# Substitutions in a minibinder against a WD40 domain protein

The target is an anaphase-promoting complex subunit 4 WD40 domain-containing protein from Planctomycetaceae, possibly just one domain of it.

Target sequence: MALWIAIVTQENMNWLQEGQGRLPVCLWSFTTDAPLADLKLARETGEVVASDHSGGIYLIDIEGRVRALTRLGQVAREVAFADNGATIAAVSGPSSLSLMNRKLSFQWTRQLPDSILATALAPYGEHVAVSLTDGMNAIYTLGNKKHATFQTPRPLKHLAFLGTETALIGAAEYGLISKIRLDGQILWSESLWSTVGGLAVTGNGESILLAGYMHGLQMFGNDGSSAGTLMLDGTASHVGQSFHQHRIYSATLEQHLACLSKAGDLVYLLGLPEPLHRLQVTAMGDAVIVGFPSGRIMKLAML

The site consists mostly of loops, presenting acidic E44, D83, E126 and D286 along with F243, H244, H246 and M284.

The starting minibinder has 73 residues: QSGKITEEEFIELVKRFLKYRPNYSAYANFSEEELKDLFELFRNSSVGDDSDVSFKLRFREAIYNRLVEKALQ

Computed backbone of the complex, before any changes:
């Protein structure tokens, strides 16, 4: 046990010294019992929910301590975490959506009529959204009442609620990005010419970033207008941003993690020890949570 | 919530908001003057929709804007 802990700690630190710029430090590290399935951050509390391929679900506090743990009979292949840290959602099997409290106790489970593609929780915790592989989407209350349904021309692979509006941004894996009001009315849709590996919105939705497996991040405004491309040296597969976009983070297929200023200037660049699996950025942008396929989860912060 | 909030009620809401959001602890040392300034900004932003959801979103935005300002100092 002690030798294993020392070896893991040393490996976690070495690559942090080989980057460029104002390098972050690792504030904490945690490794799930099995390979990582999904990882989500409550942007206001700094808490993390992780799921692994053993069927584990972990609630990890701001200091990296496990505060709750449960194990399901199936893998929670996706999880969602409300920004206020009060509500957790989990997707199991093809079509099972569950809502849980902070003790990871089930409040309810619902079977959807088709396979679930993505889920998200509103920042105030009162709504959960789900997209299905057939292009149907639904929004439920925390009490498991249908709030809205709506159809999209393509299934939505990525969902993000806005923090200062009652709306969400949905992106298909290819060809579509939309803004949807919580009553189900599509406010706008725009065509995409790239695949989408990641979606990040500012709290007010004034900037929407897409990682599209290109040498840059595609940018959109709240009204769906294109705002050009934020250039990167690498094939962007992941994106995250702070609430006011004063920090932008992106990971690439070349196994780099970049932290950029709002103007696009490099703050730091790190080579990663594994391909990145999940990227989550704190609301203030002072830290990033990275999750690797091995089950390793790290909080990286600039001092 | 649709009524006018007092300064004392607003300060209590800010304290409760921050108590349950420890991710902001490094930025959350608000002086009395800062809380008064924040209250005035929030009160002046109350023109428009007064629904409970609108209040929560405006309150959240006000606190975030101030936290970002403190973080950039």
């Amino acid at each position: 046990m002690a030798l294993w802990i020392a070896i893991v700690t040393q490996e976690n630190m070495n690559w942090l010294q080989e980057g460029q710029g104002r390098l972050p430090v690792c504030l904490w590290s945690f490794t799930t019992d099995a390979p990582l399935a999904d990882l989500k951050l409550a942007r206001e509390t700094g808490e993390v929910v992780a799921s692994d391929h053993s069927g584990g679900i972990y609630l990890i506090d701001i200091e990296g301590r496990v505060r709750a743990l449960t194990r399901l009979g199936q893998v929670a292949r996706e999880v969602a975490f409300a920004d206020n840290g009060a509500t957790i959602a989990a997707v199991s099997g093809p079509s099972s959506l569950s809502l849980m409290n902070r003790k990871l106790s089930f409040q309810w489970t619902r079977q959807l009529p088709d396979s679930i593609l993505a889920t998200a929780l509103a920042p105030y915790g009162e709504h959960v959204a789900v997209s299905l592989t057939d292009g149907m989407n639904a929004i439920y209350t925390l009490g498991n009442k249908k709030h809205a349904t709506f159809q999209t021309p393509r299934p939505l692979k990525h969902l993000a609620f806005l923090g200062t509006e009652t709306a969400l941004i949905g992106a298909a894996e290819y060809g579509l990005i939309s803004k949807i009001r919580l009553d189900g009315q599509i406010l706008w849709s725009e065509s995409l010419w790239s695949t989408v590996g990641g979606l990040a919105v500012t709290g007010n939705g004034e900037s929407i970033l897409l990682a599209g497996y290109m040498h840059g991040l595609q940018m959109f405004g709240n009204d769906g207008s294109s705002a050009g491309t934020l250039m990167l040296d690498g094939t962007a597969s992941h994106v995250g941003q702070s609430f006011h976009q004063h920090r932008i983070y992106s990971a690439t297929l070349e196994q780099h993690l970049a932290c950029l200023s709002k103007a696009g200037d490099l703050v730091y660049l790190l080579g990663l020890p594994e391909p990145l699996h999940r990227l989550q950025v704190t609301a203030m942008g002072d830290a990033v949570i990275v999750g690797f396929p091995s089950g390793r989860i790290m909080k990286l912060a600039m001092l | 919530q649709s009524g006018k909030i007092t300064e004392e009620e607003f300060i209590e809401l800010v304290k409760r908001f921050l108590k349950y959001r420890p991710n902001y602890s490094a930025y959350a040392n608000f002086s009395e003057e800062e809380l008064k300034d924040l209250f005035e900004l929030f009160r002046n932003s109350s023109v428009g929709d007064d629904s409970d959801v609108s209040f929560k979103l405006r309150f959240r935005e006000a606190i975030y804007n101030r936290l970002v300002e403190k973080a950039l100092q």

All structures and binding effects here are computed, and none is an experimental measurement. Each variant is compared with its parent, the best design so far.

## K56E/R60K/N65D

Problem: How do these substitutions in binder helix 4 fare?

Solution: Predicted binding is reduced. In the parent, K56 forms a salt bridge with target E126, R60 with E44 and D83, and N65 hydrogen-bonds to H244. The variant cannot be placed reliably, but added negative charge plausibly suits this acidic surface poorly.

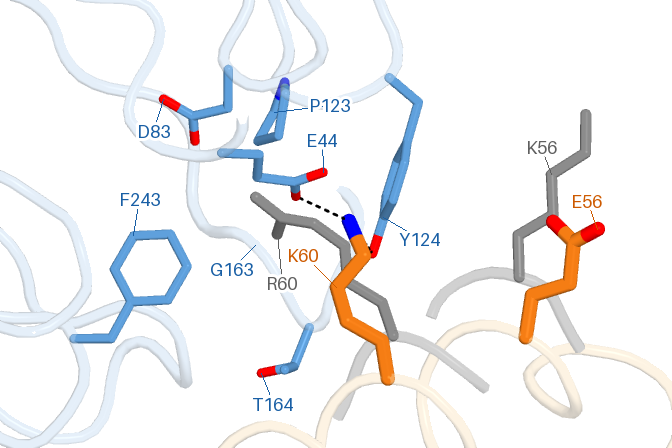
R60K and K56E, with old side chains gray, new ones orange, and target residues including E44, D83 and Y124 blue. Here and below, any dashes link polar atoms that lie close in one sampled model; the text goes by what most predictions agree on, which may be fewer bonds.

## F17P/R60W

Problem: What follows from proline in helix 1 and tryptophan in helix 4?

Solution: The pair is expected to hurt, and its binding geometry is uncertain. Binder F17 only grazes target E44, whereas R60 supplements its salt bridges by packing against P123 and hydrogen-bonding to the G163 backbone. Tryptophan lacks arginine's charge, and proline may disrupt the helix.

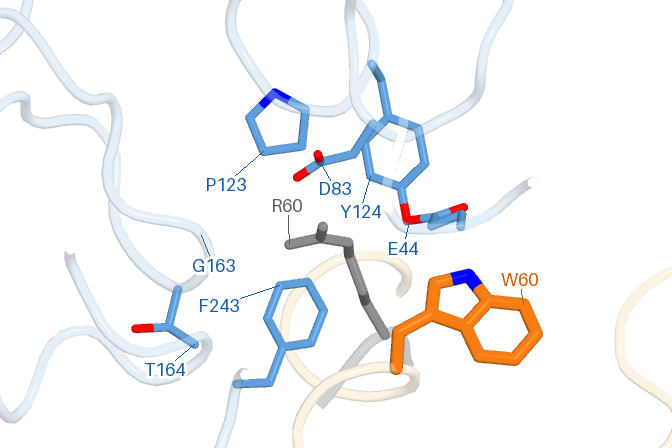
R60W with target E44, D83, P123 and G163.

## F17I/R60Y/L72R

Problem: What if position 60 becomes tyrosine, with isoleucine at 17 and arginine at 72?

Solution: This variant is predicted to bind more weakly, with no dependable placement. The parent's F17 and L72 merely brush target E44 and H246, respectively, so losing R60's salt bridges is the likeliest cause, though it is not isolated.

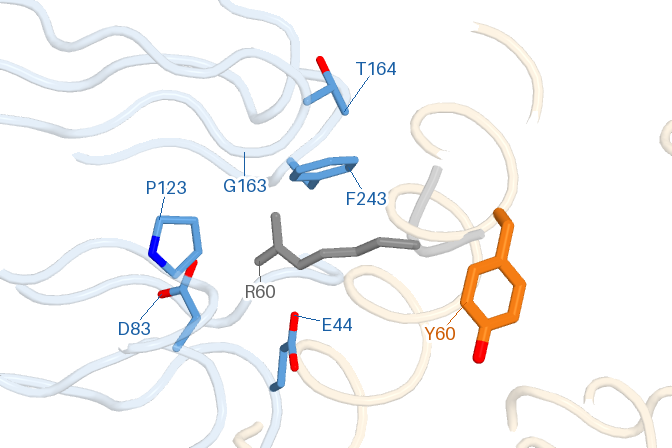
R60Y, overlaid on the parent's pose, with target E44, D83 and P123.

## R21Q/Y27F/L67I

Problem: How do substitutions across a loop, helix 2 and helix 4 combine?

Solution: They are computed to be unfavorable. Binder R21 pairs with target E44, Y27 hydrogen-bonds to D286, and both Y27 and L67 rest against M284. The new contacts are unresolved; the lost charge, missing hydroxyl or altered branching could each matter.

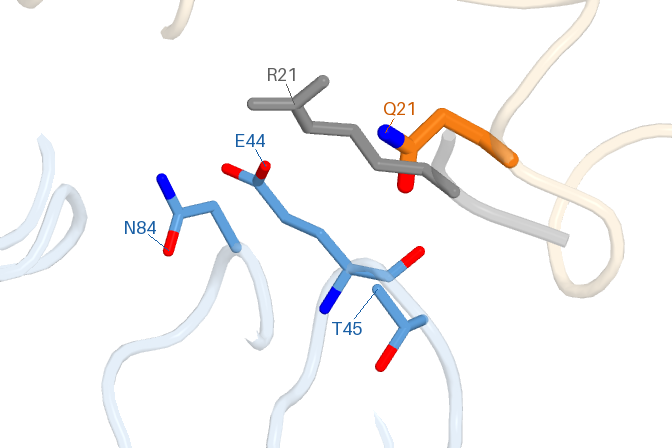
R21Q with target E44, T45 and N84.

## L57K/E61Q/Y64G

Problem: What happens when these successive turns of helix 4 change?

Solution: The modelled interface deteriorates, leaving no trustworthy arrangement. In the parent, L57 and E61 lie against target T164, while Y64 hydrogen-bonds to E44 and contacts F243. Glycine removes that ring and may loosen the helix, although the other substitutions could contribute.

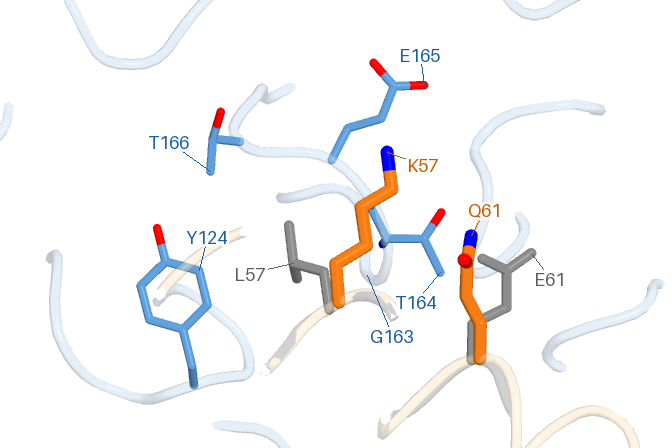
L57K and E61Q, overlaid on the parent's pose, with target T164, E165 and T166.

## F17I/K56L

Problem: How do aliphatic side chains serve at binder positions 17 and 56?

Solution: Predicted binding is reduced. Leucine cannot reproduce K56's salt bridge with target E126, and isoleucine may alter packing around helix 1. Both are inferences, since the variant's position is unclear.

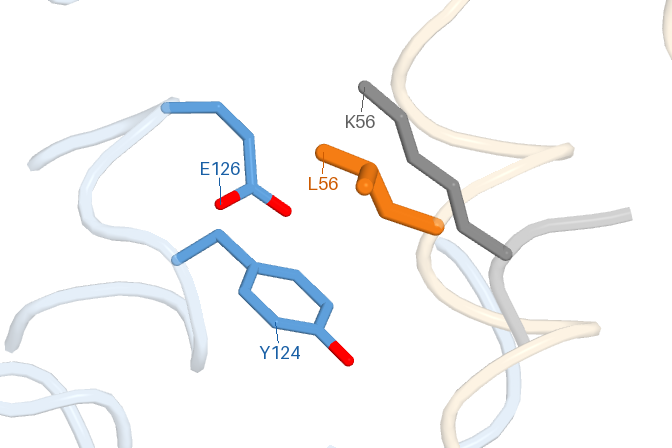
K56L with target Y124 and E126.

## N23R/Y24R/R60Y

Problem: What if helix 2 gains two arginines while helix 4 trades one for tyrosine?

Solution: The combination is expected to hurt. Binder N23 originally contacts target G46, and Y24 covers E44, A283 and M284. No clear binding mode emerges, but the new arginines apparently cannot make up for Y24's packing and R60's network.

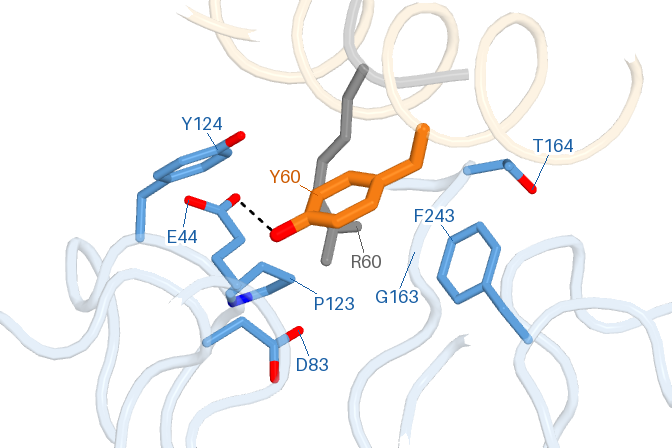
R60Y with target E44, D83, Y124 and G163.

## N23S/Y24I/A71Q

Problem: What comes of smaller side chains in helix 2 and a longer one in helix 4?

Solution: Predicted binding is greatly improved, and this variant becomes the parent. Where N23 touched target G46, S23 hydrogen-bonds to the R43 backbone, makes a backbone-to-backbone hydrogen bond with E44, and packs against E44 and T45. Binder I24 retains only the M284 contact. Whereas A71 scarcely reached target M284, Q71 packs against and hydrogen-bonds to both H246 and M284, the latter through its backbone. Closer seating of helix 2 and longer reach from helix 4 may both contribute.

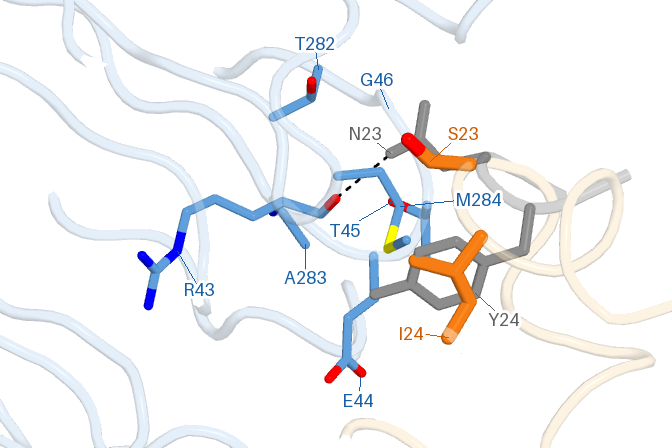
N23S and Y24I with target R43, E44, T45 and M284.

## R21K/V68G

Problem: What do lysine in the loop and glycine in helix 4 do?

Solution: Predicted binding is essentially unchanged, so the parent stays. Binder K21 preserves the salt bridge to target E44 and adds contact with N84, while I24 gains E44. G68 loses most of valine's contact with target H244. These gains and losses may cancel.

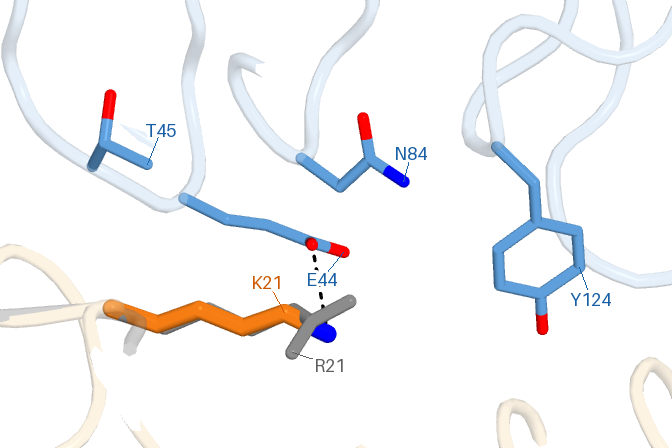
R21K with target E44, T45 and N84.

## K56W/L67Y

Problem: How does helix 4 fare with two more aromatic residues?

Solution: The modelled interface deteriorates. Binder W56 loses lysine's salt bridge to target E126 and most contact with Y124, while S23 loses contacts with E44 and T45. Y67 packs more fully against target M284, and binder V53 and L57 gain contacts, but apparently these do not compensate.

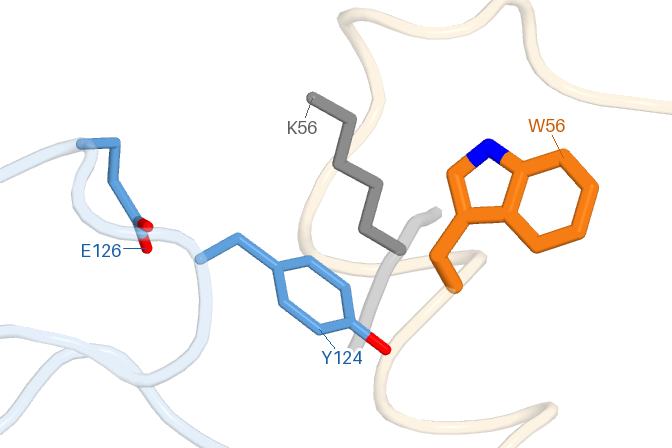
K56W with target Y124 and E126.

## F17I/S25N

Problem: What is the effect of these substitutions in helices 1 and 2?

Solution: They are computed to be unfavorable. Binder I17 loses phenylalanine's marginal contacts with target E44 and Y124, position 25 has no stable contact either way, and V53 gains one with E126. The contacts do not readily explain this result.

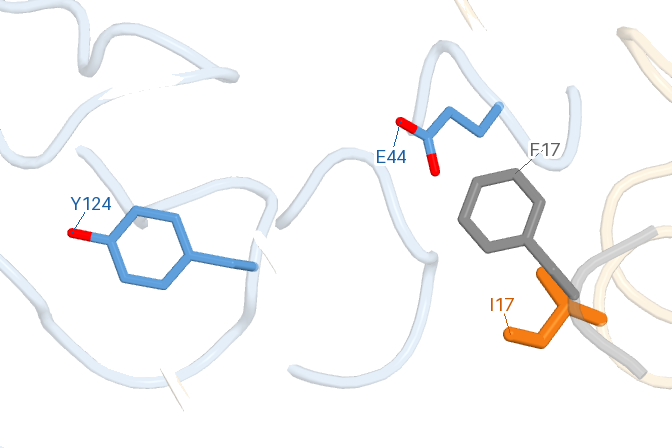
F17I with target E44 and Y124.

## L57N/E61Y

Problem: What if helix 4 carries asparagine at 57 and tyrosine at 61?

Solution: The variant is predicted to bind far more weakly. Binder L57 spans target T164, E165 and T166, but N57 reaches only T164. Although Y61 adds target N204 and H244, binder S23 loses its hydrogen bond to R43, and K56 its salt bridge to E126. Reduced packing or the bulky ring may shift the binder.

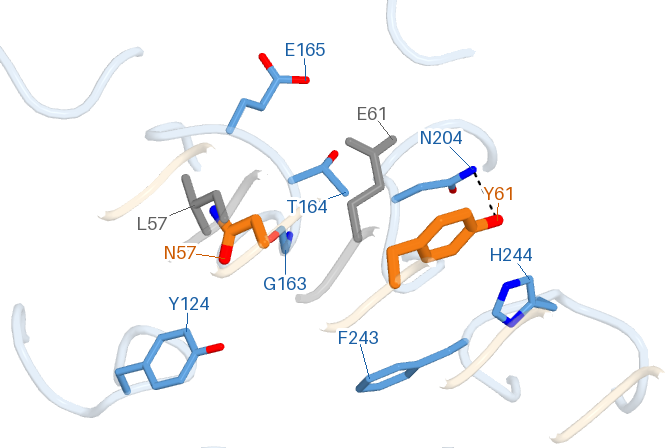
L57N and E61Y with target T164, E165, N204 and H244.

## N65D/V68L

Problem: How do aspartate and leucine fare on neighboring turns of helix 4?

Solution: They are expected to help, and both pass into the new parent. N65 has no persistent contact in the outgoing parent, whereas D65 hydrogen-bonds to target H244. L68, like valine, rests against that histidine. Carboxylate is a strong hydrogen-bond acceptor and leucine favors helices, so either could contribute. N65D's earlier setback may therefore reflect its companions, K56E/R60K.

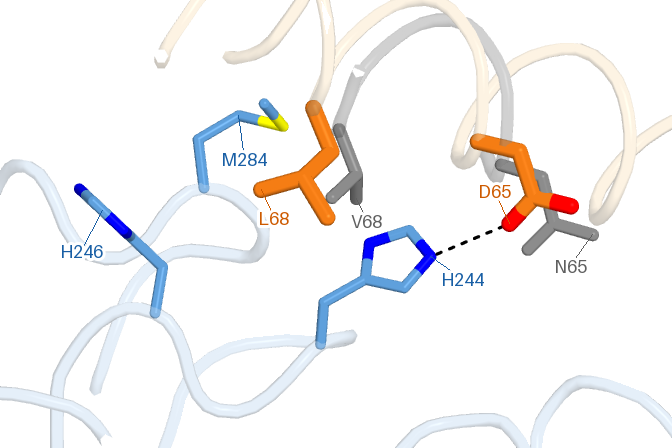
V68L and N65D with target H244, H246 and M284.

## Y27F/Q71M

Problem: What happens when binder positions 27 and 71 become less polar?

Solution: The modelled interface improves, and both substitutions are kept. Binder F27 gives up the hydrogen bond to target D286, and M71 the one to the M284 backbone. Both retain their packing, and I24 gains contact with target E44. Nonpolar groups may suit the surroundings of M284 because they cost less to remove from water. Y27F also appeared in an unfavorable variant, so its individual effect is unknown.

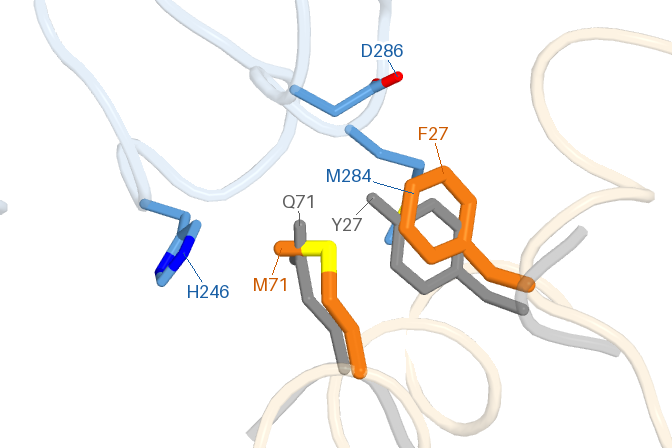
Q71M and Y27F with target H246, M284 and D286.

## N23S/Y24I/Y27F/N65D/V68L/A71M

The best design overall, predicted to bind far more tightly than the start through a confidently modelled interface, is: QSGKITEEEFIELVKRFLKYRPSISAFANFSEEELKDLFELFRNSSVGDDSDVSFKLRFREAIYDRLLEKMLQ

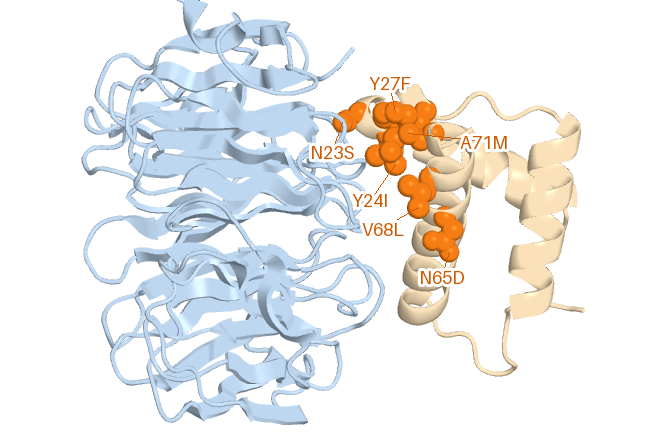
The final complex, with the target pale blue, the binder pale orange, and side chains differing from the start as orange spheres.

The predictions favor positive side chains facing the target's acids: binder R60 at E44 and D83, K56 at E126, and arginine or lysine at position 21 beside E44. They favor small, polar S23 by the target's R43–T45 loop, L57 against T164 and E165, and aromatic Y64 spanning E44 and F243. Around target M284, H244 and H246, the preferred binder combines nonpolar I24, F27, L67, L68 and M71 with a hydrogen bond from D65.

Because substitutions always come in groups, individual preferences remain inferences. With that caution, the predictions argue against removing the positive charge at binder position 56 or 60, replacing F17, or making position 57 polar while altering E61.